The target is a bacterial periplasmic heavy metal sensor: MEDGAGSFGVRRPLRFMAHRLELREEQVAELAAILDEMKTERAQAAVDHRRSVGVFADALAGEAFDEKAALEAAASRVKSAERLRDAVVRTLKRTHALLDADQRKQLAYLLRSGQLTI

The starting antibody Fv, numbered sequentially along its heavy (H:) and light (L:) chains, with unprefixed residues belonging to the target: VH: QVQLQQSGPGLVKPSQTLSLTCGISGDSVSSTSASWNWLRQSPSRGLEWLGRTFYFDSWGNDYAVSMKSRITINPDTSRNQFSLQLNSVTPEDTAVYYCARLGAVRKRGGAFFFDVWGRGTLVTVSS VL: QSVLTQPPSASGTPGQRVTISCSGSSSNIGVNRVNWYQQVPGKPPKLLIYYNNERPSGVSDRFSGSKSGTSASLAISGLQSEDEADYYCEAMDLNIVAYVFGGGTKLTVL

Structure prediction before any mutation:
Amino acid sequence: MEDGAGSFGVRRPLRFMAHRLELREEQVAELAAILDEMKTERAQAAVDHRRSVGVFADALAGEAFDEKAALEAAASRVKSAERLRDAVVRTLKRTHALLDADQRKQLAYLLRSGQLTI
Amino acid sequence: QVQLQQSGPGLVKPSQTLSLTCGISGDSVSSTSASWNWLRQSPSRGLEWLGRTFYFDSWGNDYAVSMKSRITINPDTSRNQFSLQLNSVTPEDTAVYYCARLGAVRKRGGAFFFDVWGRGTLVTVSS
Amino acid sequence: QSVLTQPPSASGTPGQRVTISCSGSSSNIGVNRVNWYQQVPGKPPKLLIYYNNERPSGVSDRFSGSKSGTSASLAISGLQSEDEADYYCEAMDLNIVAYVFGGGTKLTVL
């Protein structure tokens, strides 16, 4: 399915947003930095997820279920999700500060219509 | 001063491909601060934007949804021009075709408009 | 067939004020800037107003623009015979991913 600006690299959502919101060059440069930081946070969350899968596997493999290890891995998943939530909100806040009032309305429209996803 | 010079045939037969070229002087087709557009105008449909090509980190295109299956717009950096190809034309495609630059003035927030237009090329689609 | 709706004609006498309306929707005028173009017969359109109410260099201050909700308006004060032309509004539409134009208004100076 070819949606507008899915989870691809920084350049695809950047070019889509620059075009639809009619961004100036200095806005494009700053938005690129904002999106790079969000990409880094998503990559870390993926690493955290893979690590937790290993702990769950170990908890299942023994003669007795290792409930303590499973609870700790599950708690780590919650913490990782909270960190990703904070990164998303921070990204939205910085983007809001970067855009003018008309560009903010345009971005909100694109999100509501599903042409751009977070 | 930026100027646009259009060229291409004024008569095209149904089912053939309409092909136009727009030369640019005073600016570059590779400019990151502009996009290069084709529009058309007819009595029945008025002004219609067809699509554009632009350079923004890489070459890209936007096409009107109604035209997307038939239209191609390509830059030619060596000749500093851009082209329109519209496939499978019908008499409904008869119009005056314009190339235009979409540019902006420096302002907080983007303020883009069609600031330079070619003279127009009447293209008639008929047998 | 135009996405933006304009009256097909308008008229006034020299020295008077004329307004031309442009009606759109939440996907175009409601969220985007409106530009206005003047077209003299036989010539391509020429930018008249950009960003709702801004005039480019060389355009008389007799021309002014405004926008409210999903509608826009062009006003011409001190009407002169050379103002006789077609006038078009334009905005981007975020749903159809296109620049959309009004059907045009033919202004006659009586």

Every structure and every effect on binding described here was computed rather than measured.

## Mutant 1: L:S27

With S to G at position L:27, the mutant was predicted to bind about as strongly as the reference, initially the starting design. This CDR-L1 serine only grazed Y109, as did the glycine, so its hydroxyl seemed to contribute little.

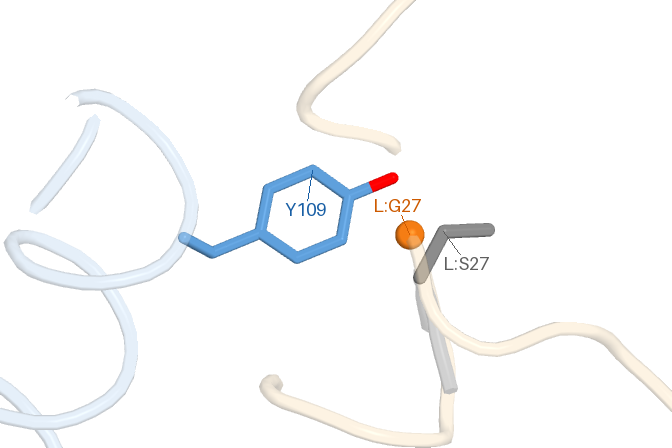
S to G at L:27 beside Y109, with the old side chain gray, the new one orange and target residues blue. Dashes in these pictures mark polar contacts in a single prediction; only those that persist from model to model count as bonds in the text.

## Mutant 2: H:G110

Following G to F at position H:110, modelled binding was weaker. The CDR-H3 glycine had made a backbone-to-backbone hydrogen bond with E22, and the mutant could not be placed reliably. A bulky ring may have hindered that close approach.

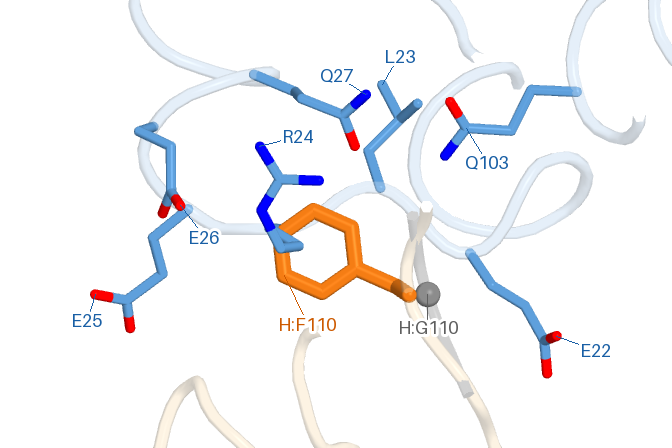
G to F at H:110, laid onto the earlier pose, near target residues including E22, L23 and R24.

## Mutant 3: H:R52

The mutant with R to P at position H:52 performed on par with the reference in the prediction. The CDR-H2 arginine had rested against H19. The proline's pose was uncertain, so the tie said little about whether that contact was dispensable.

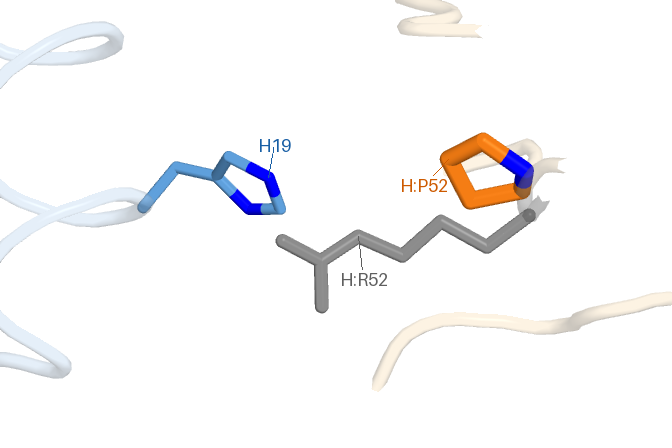
R to P at H:52, with H19.

## Mutant 4: L:R33

Changing R to M at position L:33 gave a poorer predicted binder. The CDR-L1 arginine had only brushed E22, and no dependable pose emerged for the mutant. Methionine is long but neutral, so losing a positive charge near the glutamate may have mattered.

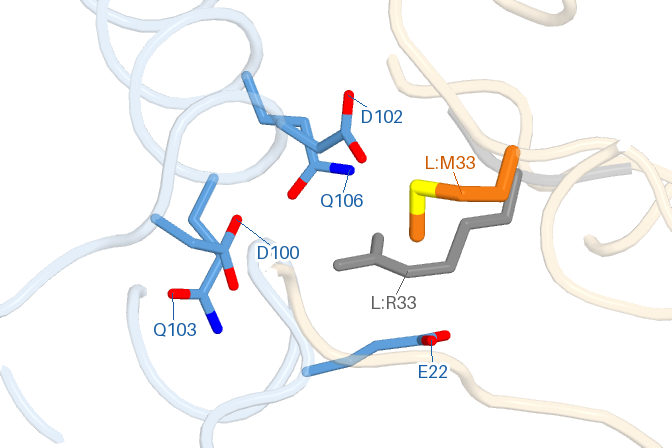
R to M at L:33, with E22, D100, D102, Q103 and Q106.

## Mutant 5: H:F113

For F to A at position H:113, computed affinity rose greatly, and the mutant became the reference. Neither residue at this CDR-H3 position touched the target consistently, and the hydrogen bonds from H:G110 and L:Y99 to E22 disappeared. The contacts did not explain the gain, though removing the ring may have let the loop settle differently.

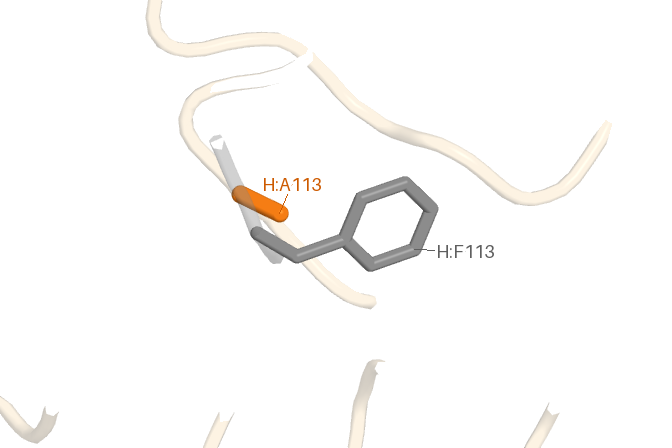
F to A at H:113, with no target residue close enough to draw.

## Mutant 6: H:D57

With D to N at position H:57, the mutant was expected to bind about as well as the reference, which was kept. This CDR-H2 aspartate had formed a salt bridge with R11 in the starting design but no longer had a stable partner, so its charge was probably expendable. The asparagine skimmed L14, and L:V31 lost its packing against Y109.

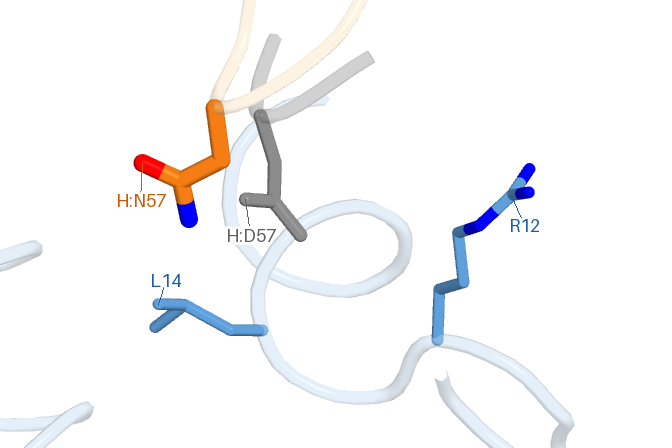
D to N at H:57, with R12 and L14.

## Mutant 7: L:V97

After V to L at position L:97, predicted binding was stronger, and this became the reference. The CDR-L3 valine had packed against R20, while the longer leucine also reached F16 and Q115, plausibly filling the space better.

Elsewhere, H:D62 gained a salt bridge with R20, and L:N95 a backbone hydrogen bond to Q115. H:R52 also came close to R20, a potentially repulsive pairing of positive charges.

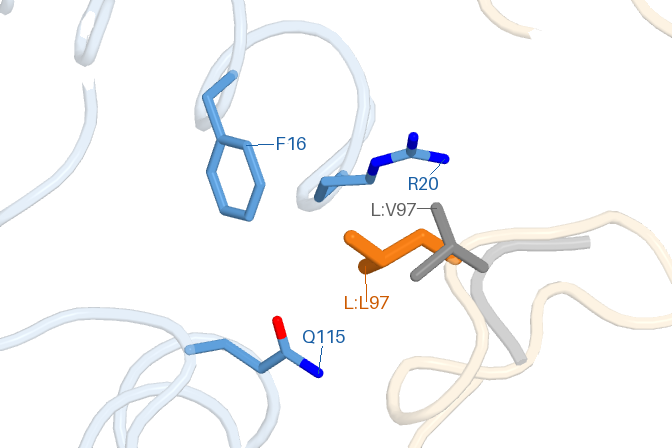
V to L at L:97, with F16, R20 and Q115.

## Mutant 8: H:W59

The mutant with W to D at position H:59 fared far worse than the reference in the model. Both residues made only glancing contact with R15, and the aspartate formed no salt bridge.

Other contacts shifted: H:T32 engaged E25 and H:D62 hydrogen-bonded to H19, while H:R52 left R20, H:S58 lost its hydrogen bond to R12 and L:N32 stopped packing against Q106. The tryptophan may have been supporting the shape of CDR-H2.

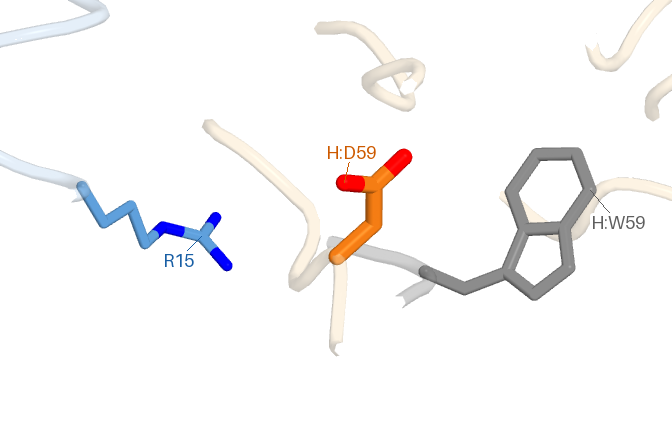
W to D at H:59 beside R15, with the old binder laid onto the new pose.

## Mutant 9: L:M92

Changing M to L at position L:92 produced a weaker predicted binder. The CDR-L3 methionine had lain against R20 and E22. Leucine kept only R20, and the L:N95 backbone bond to Q115 was lost. A branched, nonpolar side chain may have fitted this charged spot less well than a flexible, unbranched one.

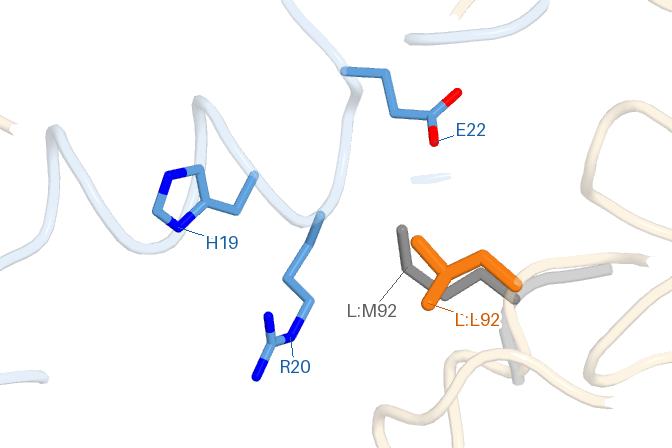
M to L at L:92, with H19, R20 and E22.

## Mutant 10: L:Y51

For Y to D at position L:51, computed affinity fell steeply. The CDR-L2 tyrosine had hydrogen-bonded to D102, and the mutant's placement was unreliable. Aspartate is much shorter and would bring a negative charge toward another, a likely reason for the decline.

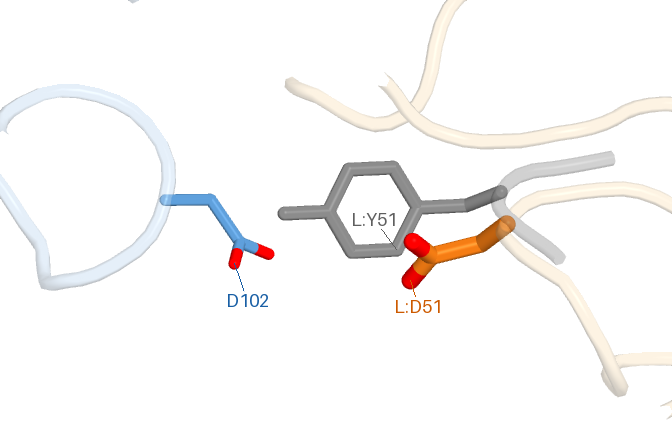
Y to D at L:51, with D102.

## Mutant 11: L:R33

With R to N at position L:33, the mutant was predicted to bind far less strongly than the reference. By now the arginine formed a salt bridge with E22, whereas asparagine merely grazed D102 and Q106. Packing by L:N32 and L:M92 was also lost, although H:F112 gained a backbone hydrogen bond to E22.

Both neutral replacements at this position had done worse, suggesting that the charge mattered.

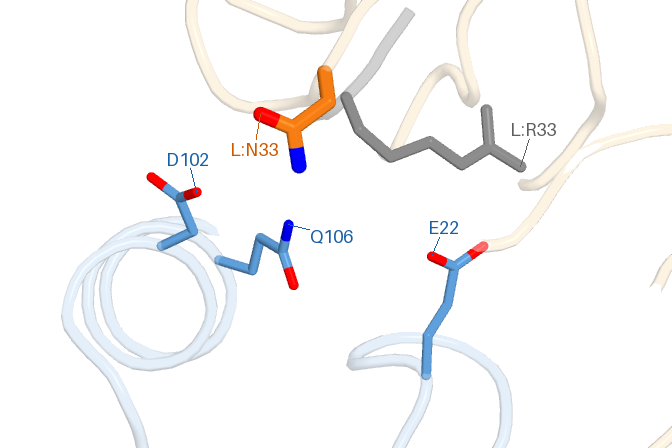
R to N at L:33, with E22, D102 and Q106.

## Mutant 12: H:F54

Following F to I at position H:54, modelled binding was much weaker. The CDR-H2 phenylalanine had packed against R15 and H19, but isoleucine held no lasting contact. A flat aromatic face suits arginine and histidine, and a shorter, branched group probably could not replace it.

The H:S58 bond to R12 and the H:D62 salt bridge also went. H:R52 moved away from R20, while H:T32 picked up E25 and L:L94 picked up R20.

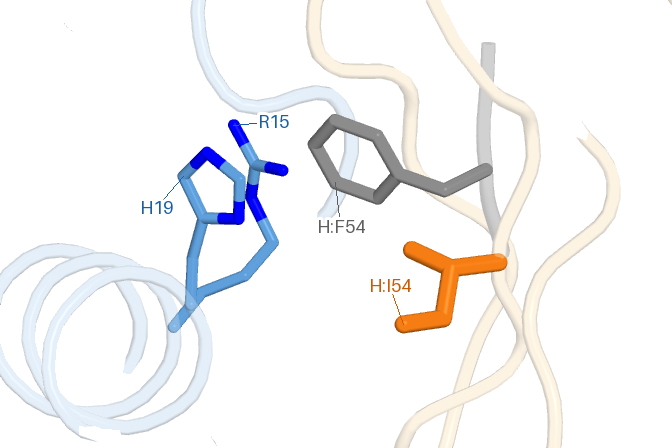
F to I at H:54, with R15 and H19.

## Mutant 13: H:G109

The mutant with G to A at position H:109 roughly matched the reference in predicted binding and was not carried forward. Both residues sat just within reach of R24, so this part of CDR-H3 appeared to tolerate a methyl group without benefiting.

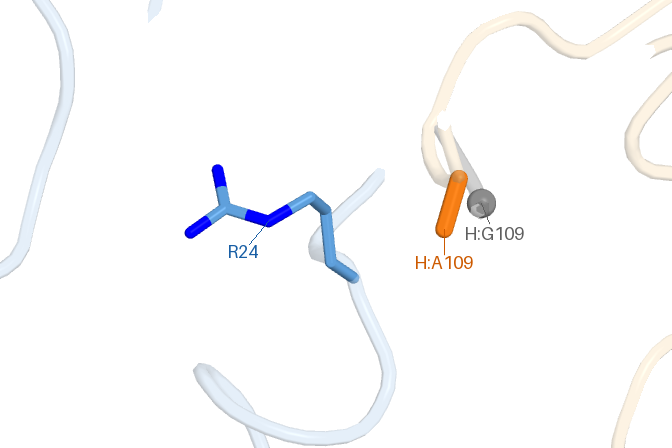
G to A at H:109, with R24.

## Mutant 14: L:M92

Changing M to Q at position L:92 gave an improved predicted binder, which became the reference. Glutamine kept methionine's packing against R20 and added hydrogen bonds to that residue's backbone and side chain. It gave up E22, and L:N32 stopped packing against Q106.

Leucine had also lost E22 but added no hydrogen bonds. Glutamine's advantage probably came from a polar amide on a chain about as long as methionine's.

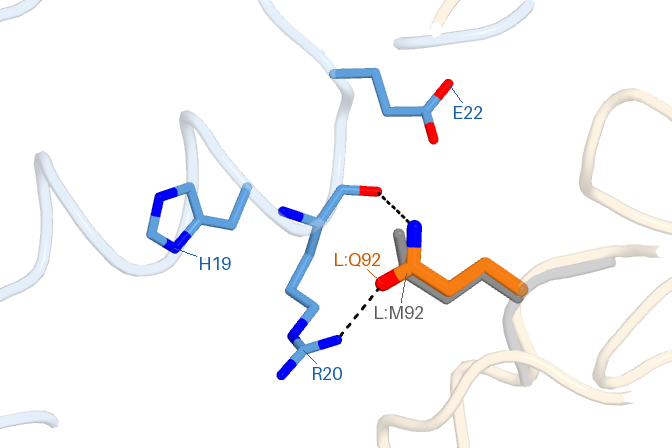
M to Q at L:92, with H19, R20 and E22.

## Mutant 15: L:V31

For V to K at position L:31, expected affinity declined. The CDR-L1 valine had packed against K105 and Q106. Lysine kept K105 and the backbone hydrogen bond to Q106, but traded Q106 packing for Y109. Neighboring L:N32 lost its hydrogen bond to Q106, while H:S58 gained one to R15. The loosened hold on Q106, or a positive charge beside K105, could account for the result.

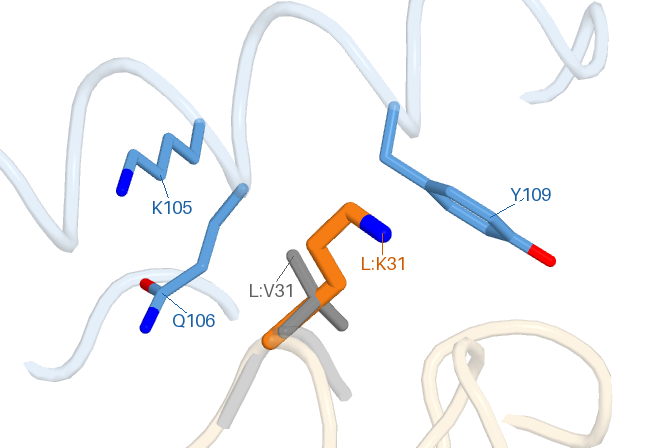
V to K at L:31, with K105, Q106 and Y109.

## Mutant 16: H:G60

With G to F at position H:60, the mutant was predicted to bind less strongly than the reference. The ring packed against R15, which the glycine had hardly reached, and H:F56 gained contact with H19. However, H:S58 lost its hydrogen bond to R12. CDR-H2 may have needed glycine's small size or backbone freedom more than extra packing.

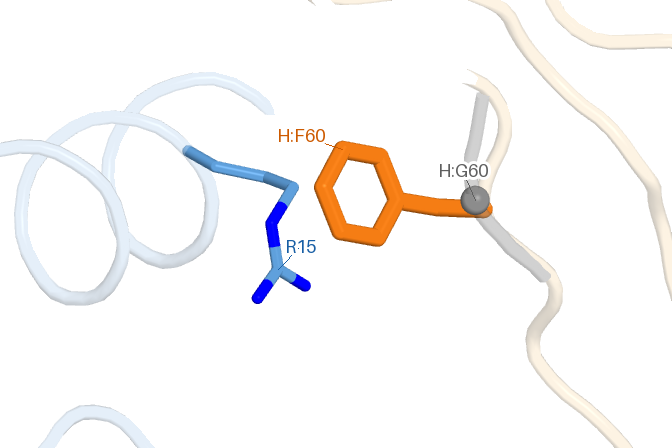
G to F at H:60, with R15.

## The final design

The best design overall was mutant 14, carrying F to A at H:113, V to L at L:97 and M to Q at L:92. It was predicted to bind far better than the start, with moderate confidence in the modelled interface.

Its sequence: VH: QVQLQQSGPGLVKPSQTLSLTCGISGDSVSSTSASWNWLRQSPSRGLEWLGRTFYFDSWGNDYAVSMKSRITINPDTSRNQFSLQLNSVTPEDTAVYYCARLGAVRKRGGAFAFDVWGRGTLVTVSS VL: QSVLTQPPSASGTPGQRVTISCSGSSSNIGVNRVNWYQQVPGKPPKLLIYYNNERPSGVSDRFSGSKSGTSASLAISGLQSEDEADYYCEAQDLNILAYVFGGGTKLTVL

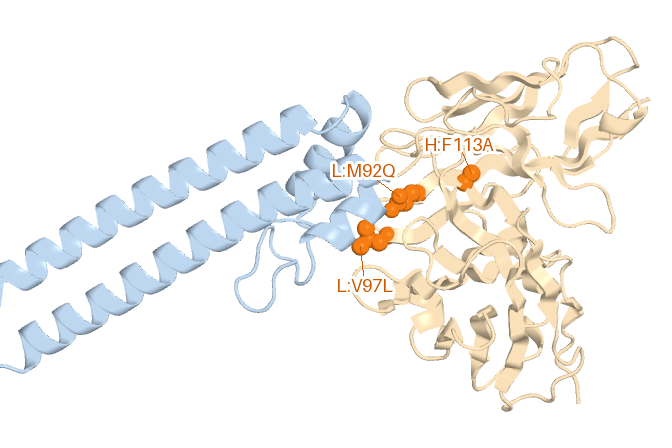
The final complex, with the target pale blue, the binder pale orange and the changed side chains as orange spheres.

## What this target wants

The predictions favored surrounding R20 with complementary side chains: glutamine at L:92 for hydrogen bonds, and leucine at L:97 for packing that extended to F16. H:D62 supplied a salt bridge there. Around R15 and H19 they favored the aromatic H:F54, accompanied by H:F56, which packed against L14, R15, A18 and V28.

The acidic residues were best served by arginine at L:33 for E22 and tyrosine at L:51 for D102. Along the helix bearing Q106 and Y109, compact, nonpolar L:V31 worked alongside L:N32, L:L94 and L:N95, though those last three were never edited. Away from direct contact, the models preferred alanine at H:113 and tryptophan at H:59.

The predictions argued against bulky rings in place of H:G60 or H:G110, aspartate at H:59 or L:51, neutral replacements for L:R33, lysine at L:31, and branched aliphatic residues at H:54 or L:92.